Student: Our target is the 50S ribosomal protein L21 from Thermodesulfobium, a component of the large ribosomal subunit, and the chain here may be just one domain of it. The binder is a nanobody. Here are both starting sequences, with residues numbered straight along each chain.

Target L21: MVYVLKIRGKEFLAAPGDKIKVPFIEGLSVGEKFVVENALVFDEEPEIRTSNVETLVEGSGKERTVIAFKYRPKKGYRNKKGNRQKFTLLRVSKI

Starting nanobody: QVQLQESGGGLVQAGGSLRLSCAASGNISDTDSMGWYRQAPGKEREFVAAIVLEDFLYYADSVKGRFTISRDNAKNTVYLQMNSLKPEDTAVYYCASLFTGYWGQGTQVTVSS

Predicted complex (target, then binder):
């Protein structure tokens, strides 16, 4: 069984029990339930179904985006501080 | 709104092949999860194949090994390659945006024995 979750306009492939990193969702606390509506369900059944899928908020944070430097010698290479993207960690509930 | 147009249907002998196309226009952000369905006369519409994101493919058992779904994101087009066609594959084939429920107008596939 695999879900396709649409969260903040992006799609995520996840099985029950998986943890996914999604664009930050304001107003959620760790331990809170977050329900993803109209998720696509791909299982052994011959038809694609939709279902609401419960997730558990496990955290949030920020990531540093690495900017690639084209045509730079390795000795001259420098990391640039990229755009910091906030994320929310969701655990997809088991059946 | 996303707009979907199927093409490539026609008459083919059993054992033959056809390739269907589904061109998307309008709000193409709604085309990340696409599928093909079909409806034979007097029957309910049934699922055929789905493509999700880049590489998740899902097929109805009746078409596994014979049909291949694919996409060309540069052309905003989804394809259904149909090989080893059988008379029971005769139907109107529809492409759909799975999250929005929008369907194309359909393309007729007729497989003669």
């Amino acid at each position: 069984m695999v879900y396709v979750l649409k969260i903040r306009g992006k799609e995520f492939l996840a099985a029950p029990g998986d943890k996914i990193k999604v664009p930050f969702i304001e107003g959620l606390s760790v331990g809170e339930k977050f329900v993803v509506e109209n998720a696509l369900v791909f299982d052994e059944e011959p038809e694609i179904r939709t279902s609401n899928v419960e997730t558990l908020v496990e955290g949030s944070g920020k990531e540093r985006t690495v900017i690639a430097f084209k045509y730079r010698p390795k000795k001259g290479y420098r990391n640039k501080k990229g755009n910091r993207q906030k994320f929310t960690l969701l655990r997809v509930s088991k059946i | 709104q996303v707009q979907l147009q199927e093409s490539g249907g026609g008459l083919v002998q059993a054992g033959g092949s056809l390739r269907l196309s589904c061109a998307a226009s309008g709000n193409i952000s709604d085309t990340d999860s696409m599928g093909w369905y079909r409806q034979a006369p007097g029957k309910e519409r049934e699922f055929v194949a789905a493509i999700v994101l880049e590489d998740f493919l899902y097929y109805a058992d009746s078409v596994k090994g014979r049909f291949t779904i694919s996409r060309d994101n540069a052309k905003n087009t989804v394809y259904l390659q149909m090989n080893s066609l059988k008379p029971e594959d005769t139907a109107v084939y529809y492409c759909a945006s799975l999250f929005t429920g929008y369907w194309g107008q359909g393309t007729q596939v007729t497989v003669s024995s």

What does the site on the target look like?

Tutor: It is mostly a greasy strip with charges along it. Target strands supply V2, V4, L5, L13, L40 and F42, plus the charged K6 and E11. Nearby loops add N38, D43, P46, E47 and I48. All the structures here are computer predictions, and how well each design binds is likewise estimated from predicted interface scores; nothing has been measured.

Student: And how does the starting nanobody sit on it?

Tutor: In the model, all three CDRs take part. In CDR1, binder D30 forms a salt bridge with target K6, S33 hydrogen-bonds to target E11, and D32 lies close to E11, another acid. In CDR2, V52, F56 and Y58 all press against target F42, with A50 beside them and L53 against E11. In CDR3, L98 rests on target L40, and F99 touches V4, K6, E11 and L40. Framework F47 meets target I48.

Student: The first round is D32->V/V52->A/F99->S, one substitution in each CDR. How does it do?

Tutor: It is far inferior by the score, so the starting nanobody remains the best design so far. The old side chains gave contact with target V4 and F42 (V52), with V4, K6, E11 and L40 (F99), and with E11 (D32). The variant's predicted placement is too uncertain to read new contacts from. One likely factor is size: A52 and S99 offer much less greasy surface than V and F.

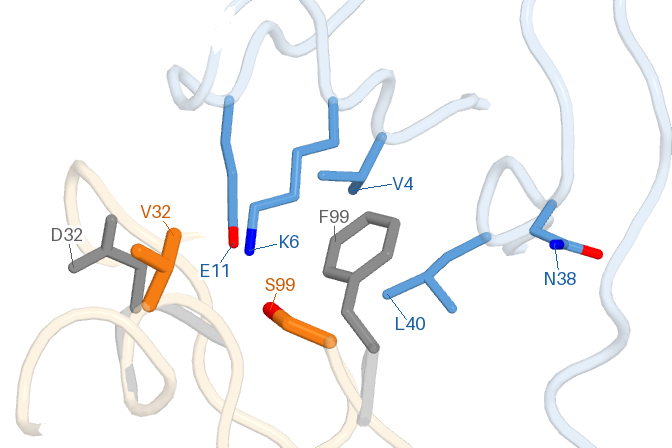
Substitutions D32->V and F99->S, with the variant laid onto the earlier design's pose: old side chains gray, new ones orange, and target residues V4, K6, E11, N38 and L40 blue. The close-ups each come from a single predicted structure, whose polar contacts are dashed; the description keeps to bonds found in a majority of the models.

Student: Next, from the same starting design, D32->Y/S33->L/L98->Q. What happens?

Tutor: The modelled interface deteriorates badly, and nothing is carried forward. Binder S33 in CDR1 had a hydrogen bond to target E11, which the hydrocarbon side chain of L33 cannot make. In CDR3, L98 sat on target L40, where Q98 would bring a polar group to a greasy residue. That mismatch may contribute, but the model gives no reliable position for the variant, and the three effects can't be separated.

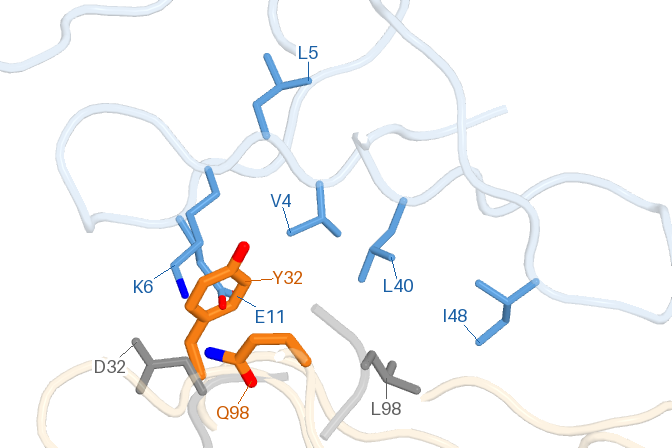
Substitutions D32->Y and L98->Q, with the variant laid onto the earlier design's pose, near target V4, L5, K6, E11, L40 and I48.

Student: What about S33->N/V52->H/Y58->R, again on the starting design?

Tutor: It is predicted to be strongly damaging, so the starting design stays in place. V52 and Y58, both in CDR2, had shared target F42. Y58 also reached I48, and its side chain hydrogen-bonded to the backbone of target D43 and E45. H52 and R58 are more polar than what they replace, which probably suits F42 poorly. The new arrangement can't be trusted in detail, so this is an inference from the old contacts.

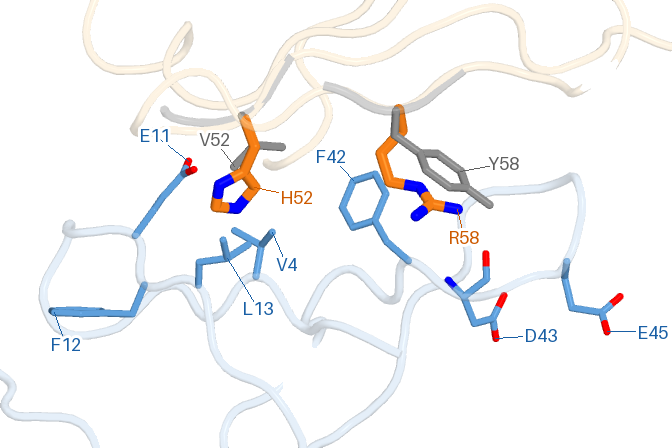
Substitutions V52->H and Y58->R, with the variant laid onto the earlier design's pose, near target V4, E11, F12, L13, F42, D43 and E45.

Student: Now S33->R/L53->S/F99->Y. R33 would put a positive charge near target E11. Does that show up?

Tutor: This round is predicted to bind much more weakly, and the best design so far is unchanged. Opposite charges could attract, but the model settles on no dependable pose, so no R33 to E11 contact can be claimed. S53 is smaller than the leucine that touched E11. Y99 keeps an aromatic ring but adds a hydroxyl where F99 met V4 and L40, and that added polarity may be unwelcome.

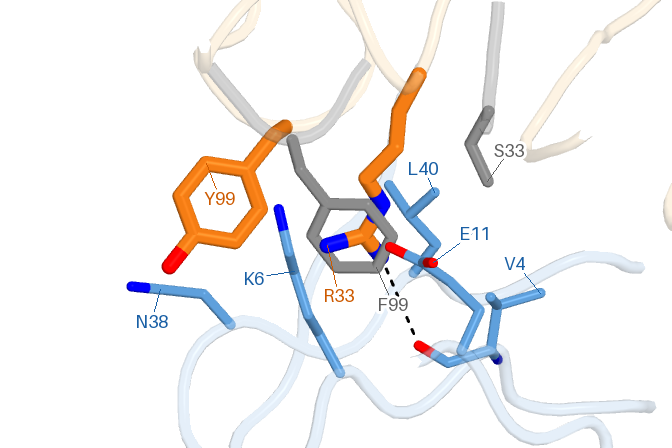
Substitutions S33->R and F99->Y, near target V4, K6, E11, N38 and L40.

Student: The next one keeps everything greasy: F56->L/L98->F/F99->I. How does it fare?

Tutor: It is far inferior by the score, and the starting design is kept. F56 in CDR2 had lain against target L13 and F42, while L98 and F99 shared L40 from CDR3. All three replacements are hydrophobic, so greasiness alone doesn't appear to be enough. Perhaps shape matters, since two rings disappear and one arrives in a new place. The variant's own contacts are too uncertain to test that.

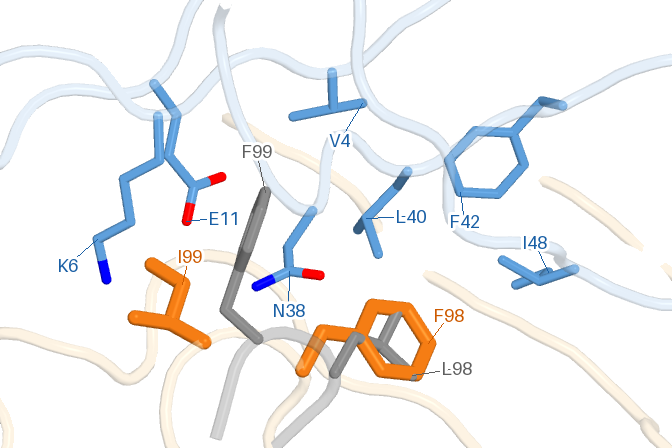
Substitutions L98->F and F99->I, with the variant laid onto the earlier design's pose, near target V4, K6, E11, N38, L40, F42 and I48.

Student: Then S29->D/D30->F/L53->P, two in CDR1 and one in CDR2?

Tutor: The score is essentially level, so the trio is predicted to be tolerated but isn't carried forward. F30 loses the salt bridge that D30 made with target K6, as it must without a charge. P53 keeps L53's contact with E11 and adds V4. S29 had no lasting target contact, and neither does D29. Elsewhere, F56 loses F42, and Y58 loses I48 and its hydrogen bond to the E45 backbone. The gain at V4 may offset some of this, though the contacts don't fully explain a level result.

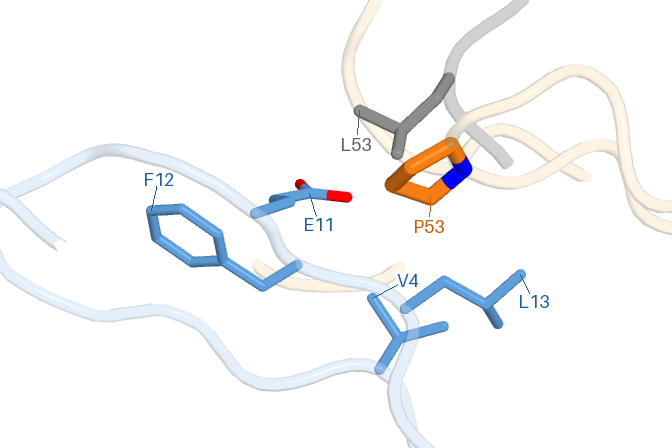
Substitution L53->P, near target V4, E11, F12 and L13.

Student: Still from the starting nanobody: D32->H/L53->R/Y58->N?

Tutor: The modelled interface deteriorates, plainly though less drastically than in the heaviest losses, and the starting design stands. Y58 had covered target F42 and I48 and hydrogen-bonded to the D43 and E45 backbone. N58 is much smaller and has no ring, so it probably covers less of that greasy surface. H32 and R53 remove an acid and add a base near target E11, but with no firm predicted pose, any benefit from that is unseen.

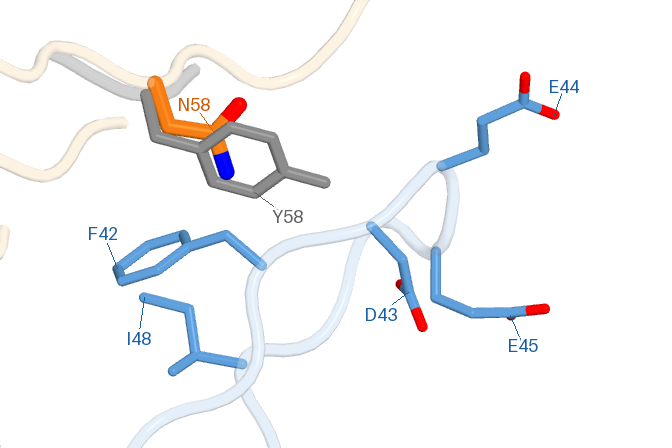
Substitution Y58->N, near target F42, D43, E44, E45 and I48.

Student: D32->E/V52->S/L53->Q comes next. Does E32 behave like D32?

Tutor: The round is predicted to be severely damaging, so it is dropped. E32 keeps the negative charge that D32 already held close to target E11, so repulsion there is likely to persist. S52 and Q53 also replace greasy side chains, one of which had touched V4 and F42. The model can't place this variant with confidence, and the round doesn't show which substitution costs most.

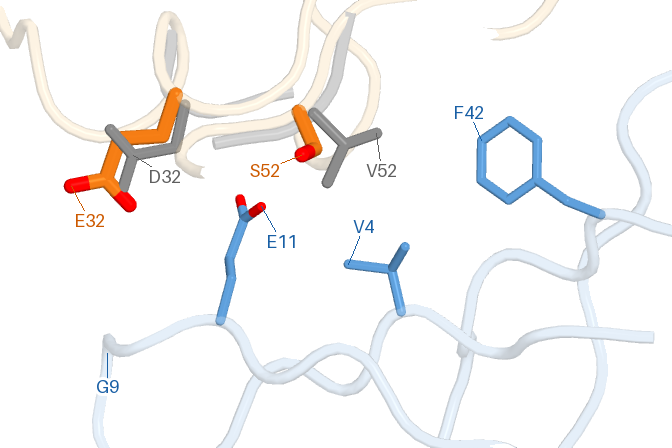
Substitutions D32->E and V52->S, with the variant laid onto the earlier design's pose, near target V4, G9, E11 and F42.

Student: How about V52->I/L98->F/F99->V, once more on the starting design?

Tutor: It is predicted to bind far more weakly, and the best design so far doesn't change. I52 is only slightly larger than V52, whose partners were target V4 and F42. In CDR3, the ring at 99 is gone and a new one sits at 98, next to the old contact with L40. V99 is smaller than F99 and probably fills less of the space by V4 and L40. No trustworthy new contacts are available to check this.

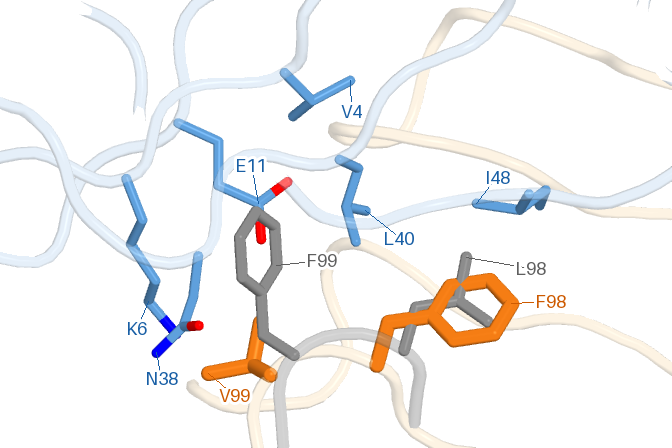
Substitutions L98->F and F99->V, with the variant laid onto the earlier design's pose, near target V4, K6, E11, N38, L40 and I48.

Student: Next is S33->T/F56->W/Y58->H. What do the predictions say?

Tutor: It is superior by the score, so T33, W56 and H58 are all carried forward into the new best design so far. T33 keeps the hydrogen bond to target E11 and adds contact with L40. W56 keeps L13 and F42 and gains V2. H58 holds on to F42 but gives up I48 and the hydrogen bonds to the D43 and E45 backbone. The extra greasy contact from T33 and W56 may outweigh that loss, though the three substitutions are not isolated.

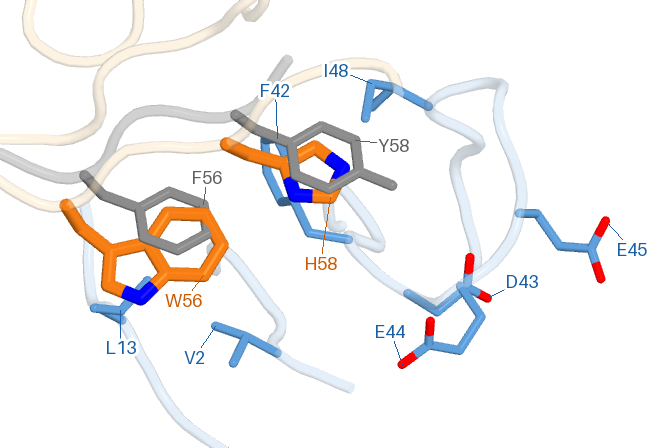
Substitutions F56->W and Y58->H, near target V2, L13, F42, D43, E44, E45 and I48.

Student: Building on that design, what does D30->F/T33->P/F99->Y do?

Tutor: The modelled interface deteriorates sharply, and the design with T33, W56 and H58 is retained. P33 has no hydroxyl, so it can't replace the side-chain hydrogen bond T33 made to target E11, which may be part of the cost. F30 gives up the salt bridge with K6, and Y99 puts a hydroxyl on the ring that touched V4, K6, E11 and L40. The pose is too unsure to share out the blame.

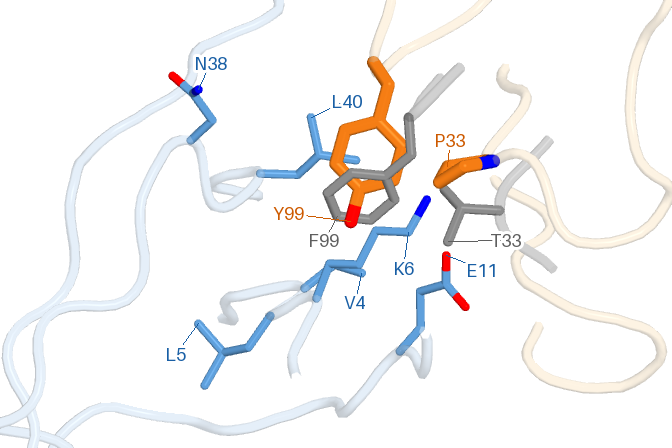
Substitutions T33->P and F99->Y, near target V4, L5, K6, E11, N38 and L40.

Student: And D30->H/L53->I/F99->Y on the same design?

Tutor: It is far inferior by the score, so none of the three is kept. H30 gives up the acid that had paired with target K6, and losing that attraction is a plausible cost. L53 makes only light contact with E11 and L13 in this design, so I53 has little to lose there. Y99 again replaces F99 in the greasy part of the site. Without a dependable pose, the share of each is unknown.

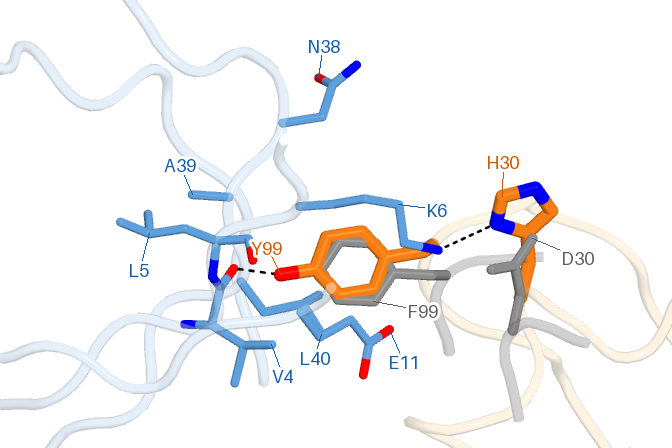
Substitutions D30->H and F99->Y, near target V4, L5, K6, E11, N38, A39 and L40.

Student: The next round is E54->R/L57->T/T100->D. What is the result?

Tutor: It is predicted to be advantageous, and R54, T57 and D100 join the best design so far. T100 in CDR3 had no lasting contact with the target, whereas D100 forms a salt bridge with K6. This pairing of opposite charges is a reasonable explanation for the gain. The backbone of framework F47 also picks up a hydrogen bond to target E47. Positions 54 and 57 have no steady target contact before or after, so their contribution remains unclear.

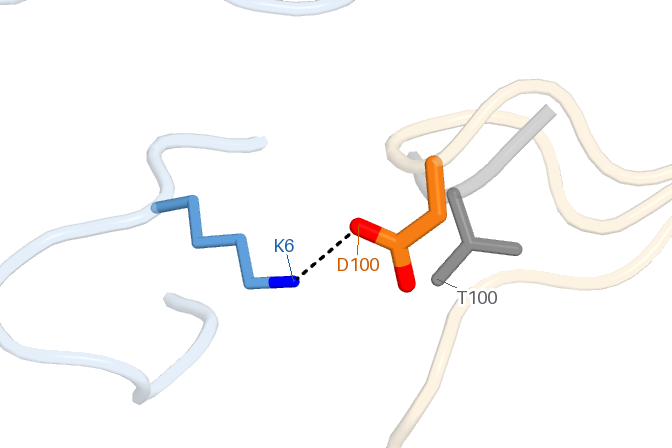
Substitution T100->D, near target K6.

Student: Now T31->D/D32->T/D55->S, from that updated design?

Tutor: The modelled interface improves, and D31, T32 and S55 are carried forward. D32 had been an acid sitting close to target E11. T32 is uncharged and hydrogen-bonds to E11 instead, so relief from repulsion probably helps. D31 only grazes E11, as T31 did, and position 55 has no steady contact either way. The round still tests all three together.

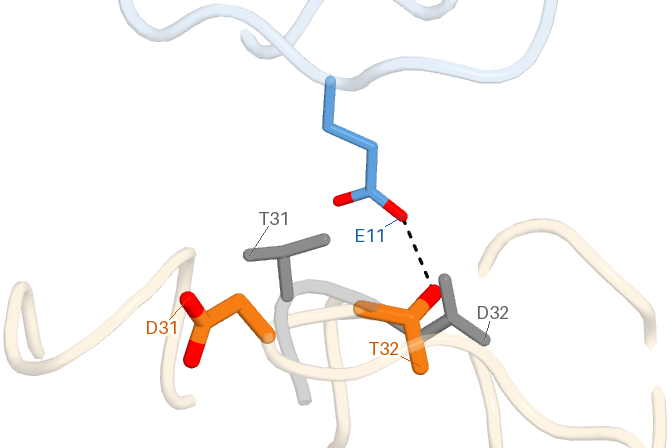
Substitutions T31->D and D32->T, near target E11.

Student: From there, W56->L/L98->G/F99->Y?

Tutor: This is predicted to bind much more weakly, so the best design so far keeps W56, L98 and F99. Here the nanobody moves to a different pose. L56 has no steady target contact, where W56 had V2, L13 and F42. G98 leaves L40 and only brushes F12, L13 and I20. Y99 now lies against K19, I20 and K21, with a backbone-to-backbone hydrogen bond to K21. Losing the bulk of W56 and L98 may loosen the original fit.

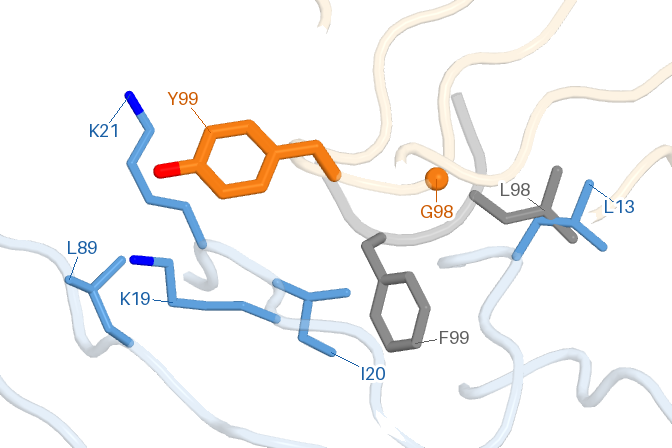
Substitutions L98->G and F99->Y, with the old binder laid onto the new pose, near target L13, K19, I20, K21 and L89.

Student: A milder-looking set next: T33->S/L98->I/F99->L. Does it hold up?

Tutor: No, it is far inferior by the score and is not carried forward. S33 keeps both hydrogen bonds to target E11, one from its backbone, but loses L40. I98 still touches L40. L99 keeps K6, E11 and L40 but loses V4. The T32 hydrogen bond to E11 and the F47 backbone bond to E47 also vanish. Smaller side chains at 33 and 99 could explain the lost greasy contact, but the contacts only partly account for so large a drop.

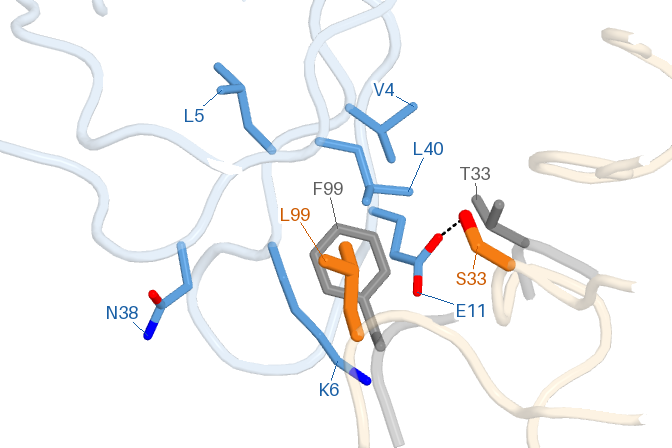
Substitutions T33->S and F99->L, near target V4, L5, K6, E11, N38 and L40.

Student: What about T32->H/V52->M/F99->N?

Tutor: It is predicted to be heavily damaging, and the best design so far is unchanged. F99 had met target V4, K6, E11 and L40, and N99 is smaller, polar and without a ring, which likely suits V4 and L40 badly. M52 remains greasy but differs in shape from the valine that touched V4 and F42. H32 replaces the threonine that hydrogen-bonded to E11. No reliable pose shows what forms instead.

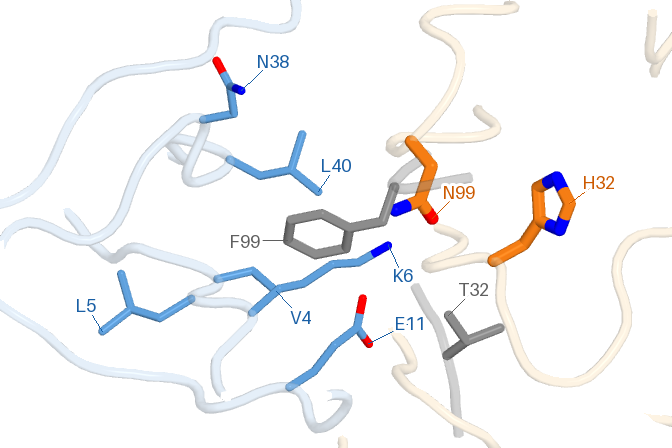
Substitutions T32->H and F99->N, near target V4, L5, K6, E11, N38 and L40.

Student: And T33->N/L98->V/F99->D?

Tutor: The modelled interface deteriorates severely, so T33, L98 and F99 stay. D99 would carry a charge into the greasy surroundings of target V4 and L40, and close to the acid E11. K6 is nearby too, but any attraction to it evidently doesn't rescue the round. V98 is a little smaller than the leucine on L40, and N33 replaces a residue that had both bonded to E11 and touched L40. The variant's pose is again unreliable.

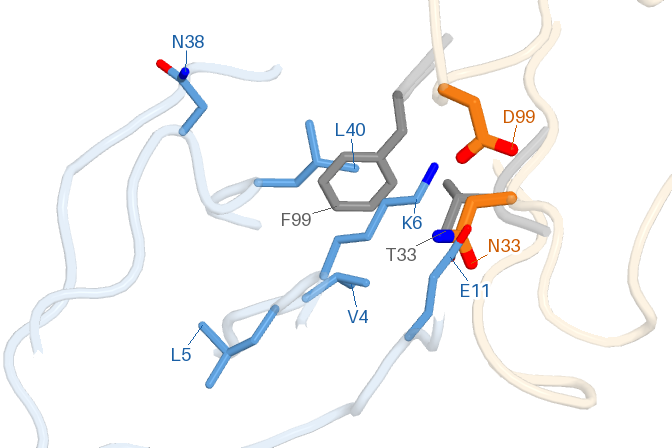
Substitutions T33->N and F99->D, with the variant laid onto the earlier design's pose, near target V4, L5, K6, E11, N38 and L40.

Student: Then T32->E/W56->F/D100->Y?

Tutor: It is predicted to bind far more weakly, and nothing from it is kept. E32 gains a salt bridge with target K6 but puts an acid close to E11 again, a probable drawback. Y100 makes a hydrogen bond to K6 in place of D100's salt bridge. F56 touches the same V2, L13 and F42 as W56 did. H58 gains a hydrogen bond to the E45 backbone, while F47 loses its bond to E47. These mixed changes don't explain the size of the fall.

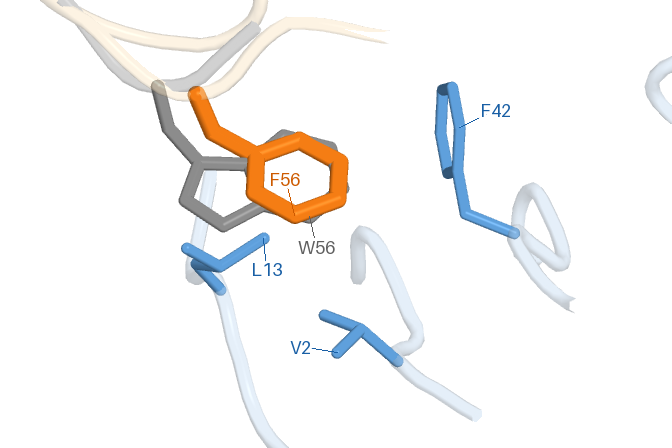
Substitution W56->F, near target V2, L13 and F42.

Student: So which design finishes as the best?

Tutor: It is the one holding T33, W56 and H58, then R54, T57 and D100, then D31, T32 and S55. It scores far better than the starting nanobody, and its predicted interface is confident, though whether it really binds is unknown.

Final nanobody: QVQLQESGGGLVQAGGSLRLSCAASGNISDDTTMGWYRQAPGKEREFVAAIVLRSWTHYADSVKGRFTISRDNAKNTVYLQMNSLKPEDTAVYYCASLFDGYWGQGTQVTVSS

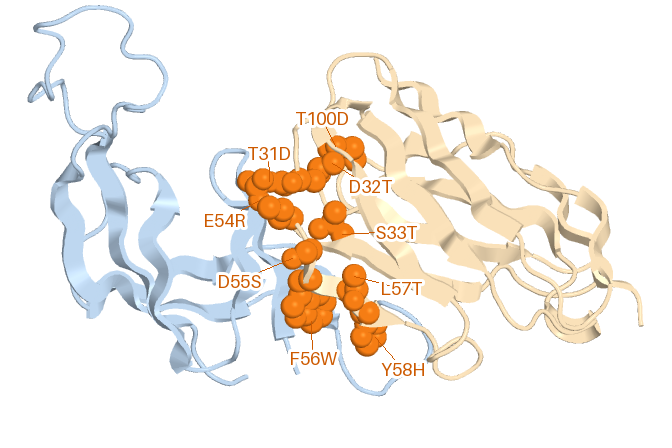
The whole final complex, with the target pale blue, the binder pale orange, and the side chains that differ from the start shown as orange spheres.

Student: What does this target seem to want from a binder?

Tutor: The predictions favor a greasy core with a few well-placed polar and charged groups around it. Binder F99 looks central, touching target V4, K6, E11 and L40. Every replacement tried there, including Y, L, I and V as well as polar ones, came in a round that lost heavily. Each had company, so the evidence is consistent but not isolated. L98 on target L40 and V52 on V4 and F42 follow the same pattern: even close greasy relatives sat in losing rounds, so keeping both is the safer choice.

At 56, the predictions favor a large aromatic, with W reaching V2, L13 and F42. L lost in both its rounds, and F lost when it replaced W, though alongside other substitutions. At 58, H came with a gain, while R and N came with losses.

Student: And around the charges?

Tutor: Near target E11, a small side chain that can hydrogen-bond is favored: T at both 32 and 33. T33 also touches L40, which S33 doesn't. An acid at 32 is best avoided, since E lost twice and replacing D with T came with a gain. Opposite target K6, an acid at 100 is favored. D30 paired with K6 at the start, yet its loss was tolerated in one round, so that position is less clear. At 53, P was tolerated, while S, R, Q and I all appeared in losing rounds. The gains at 31, 54, 55 and 57 came in mixed rounds without steady target contacts, so they offer no firm rule.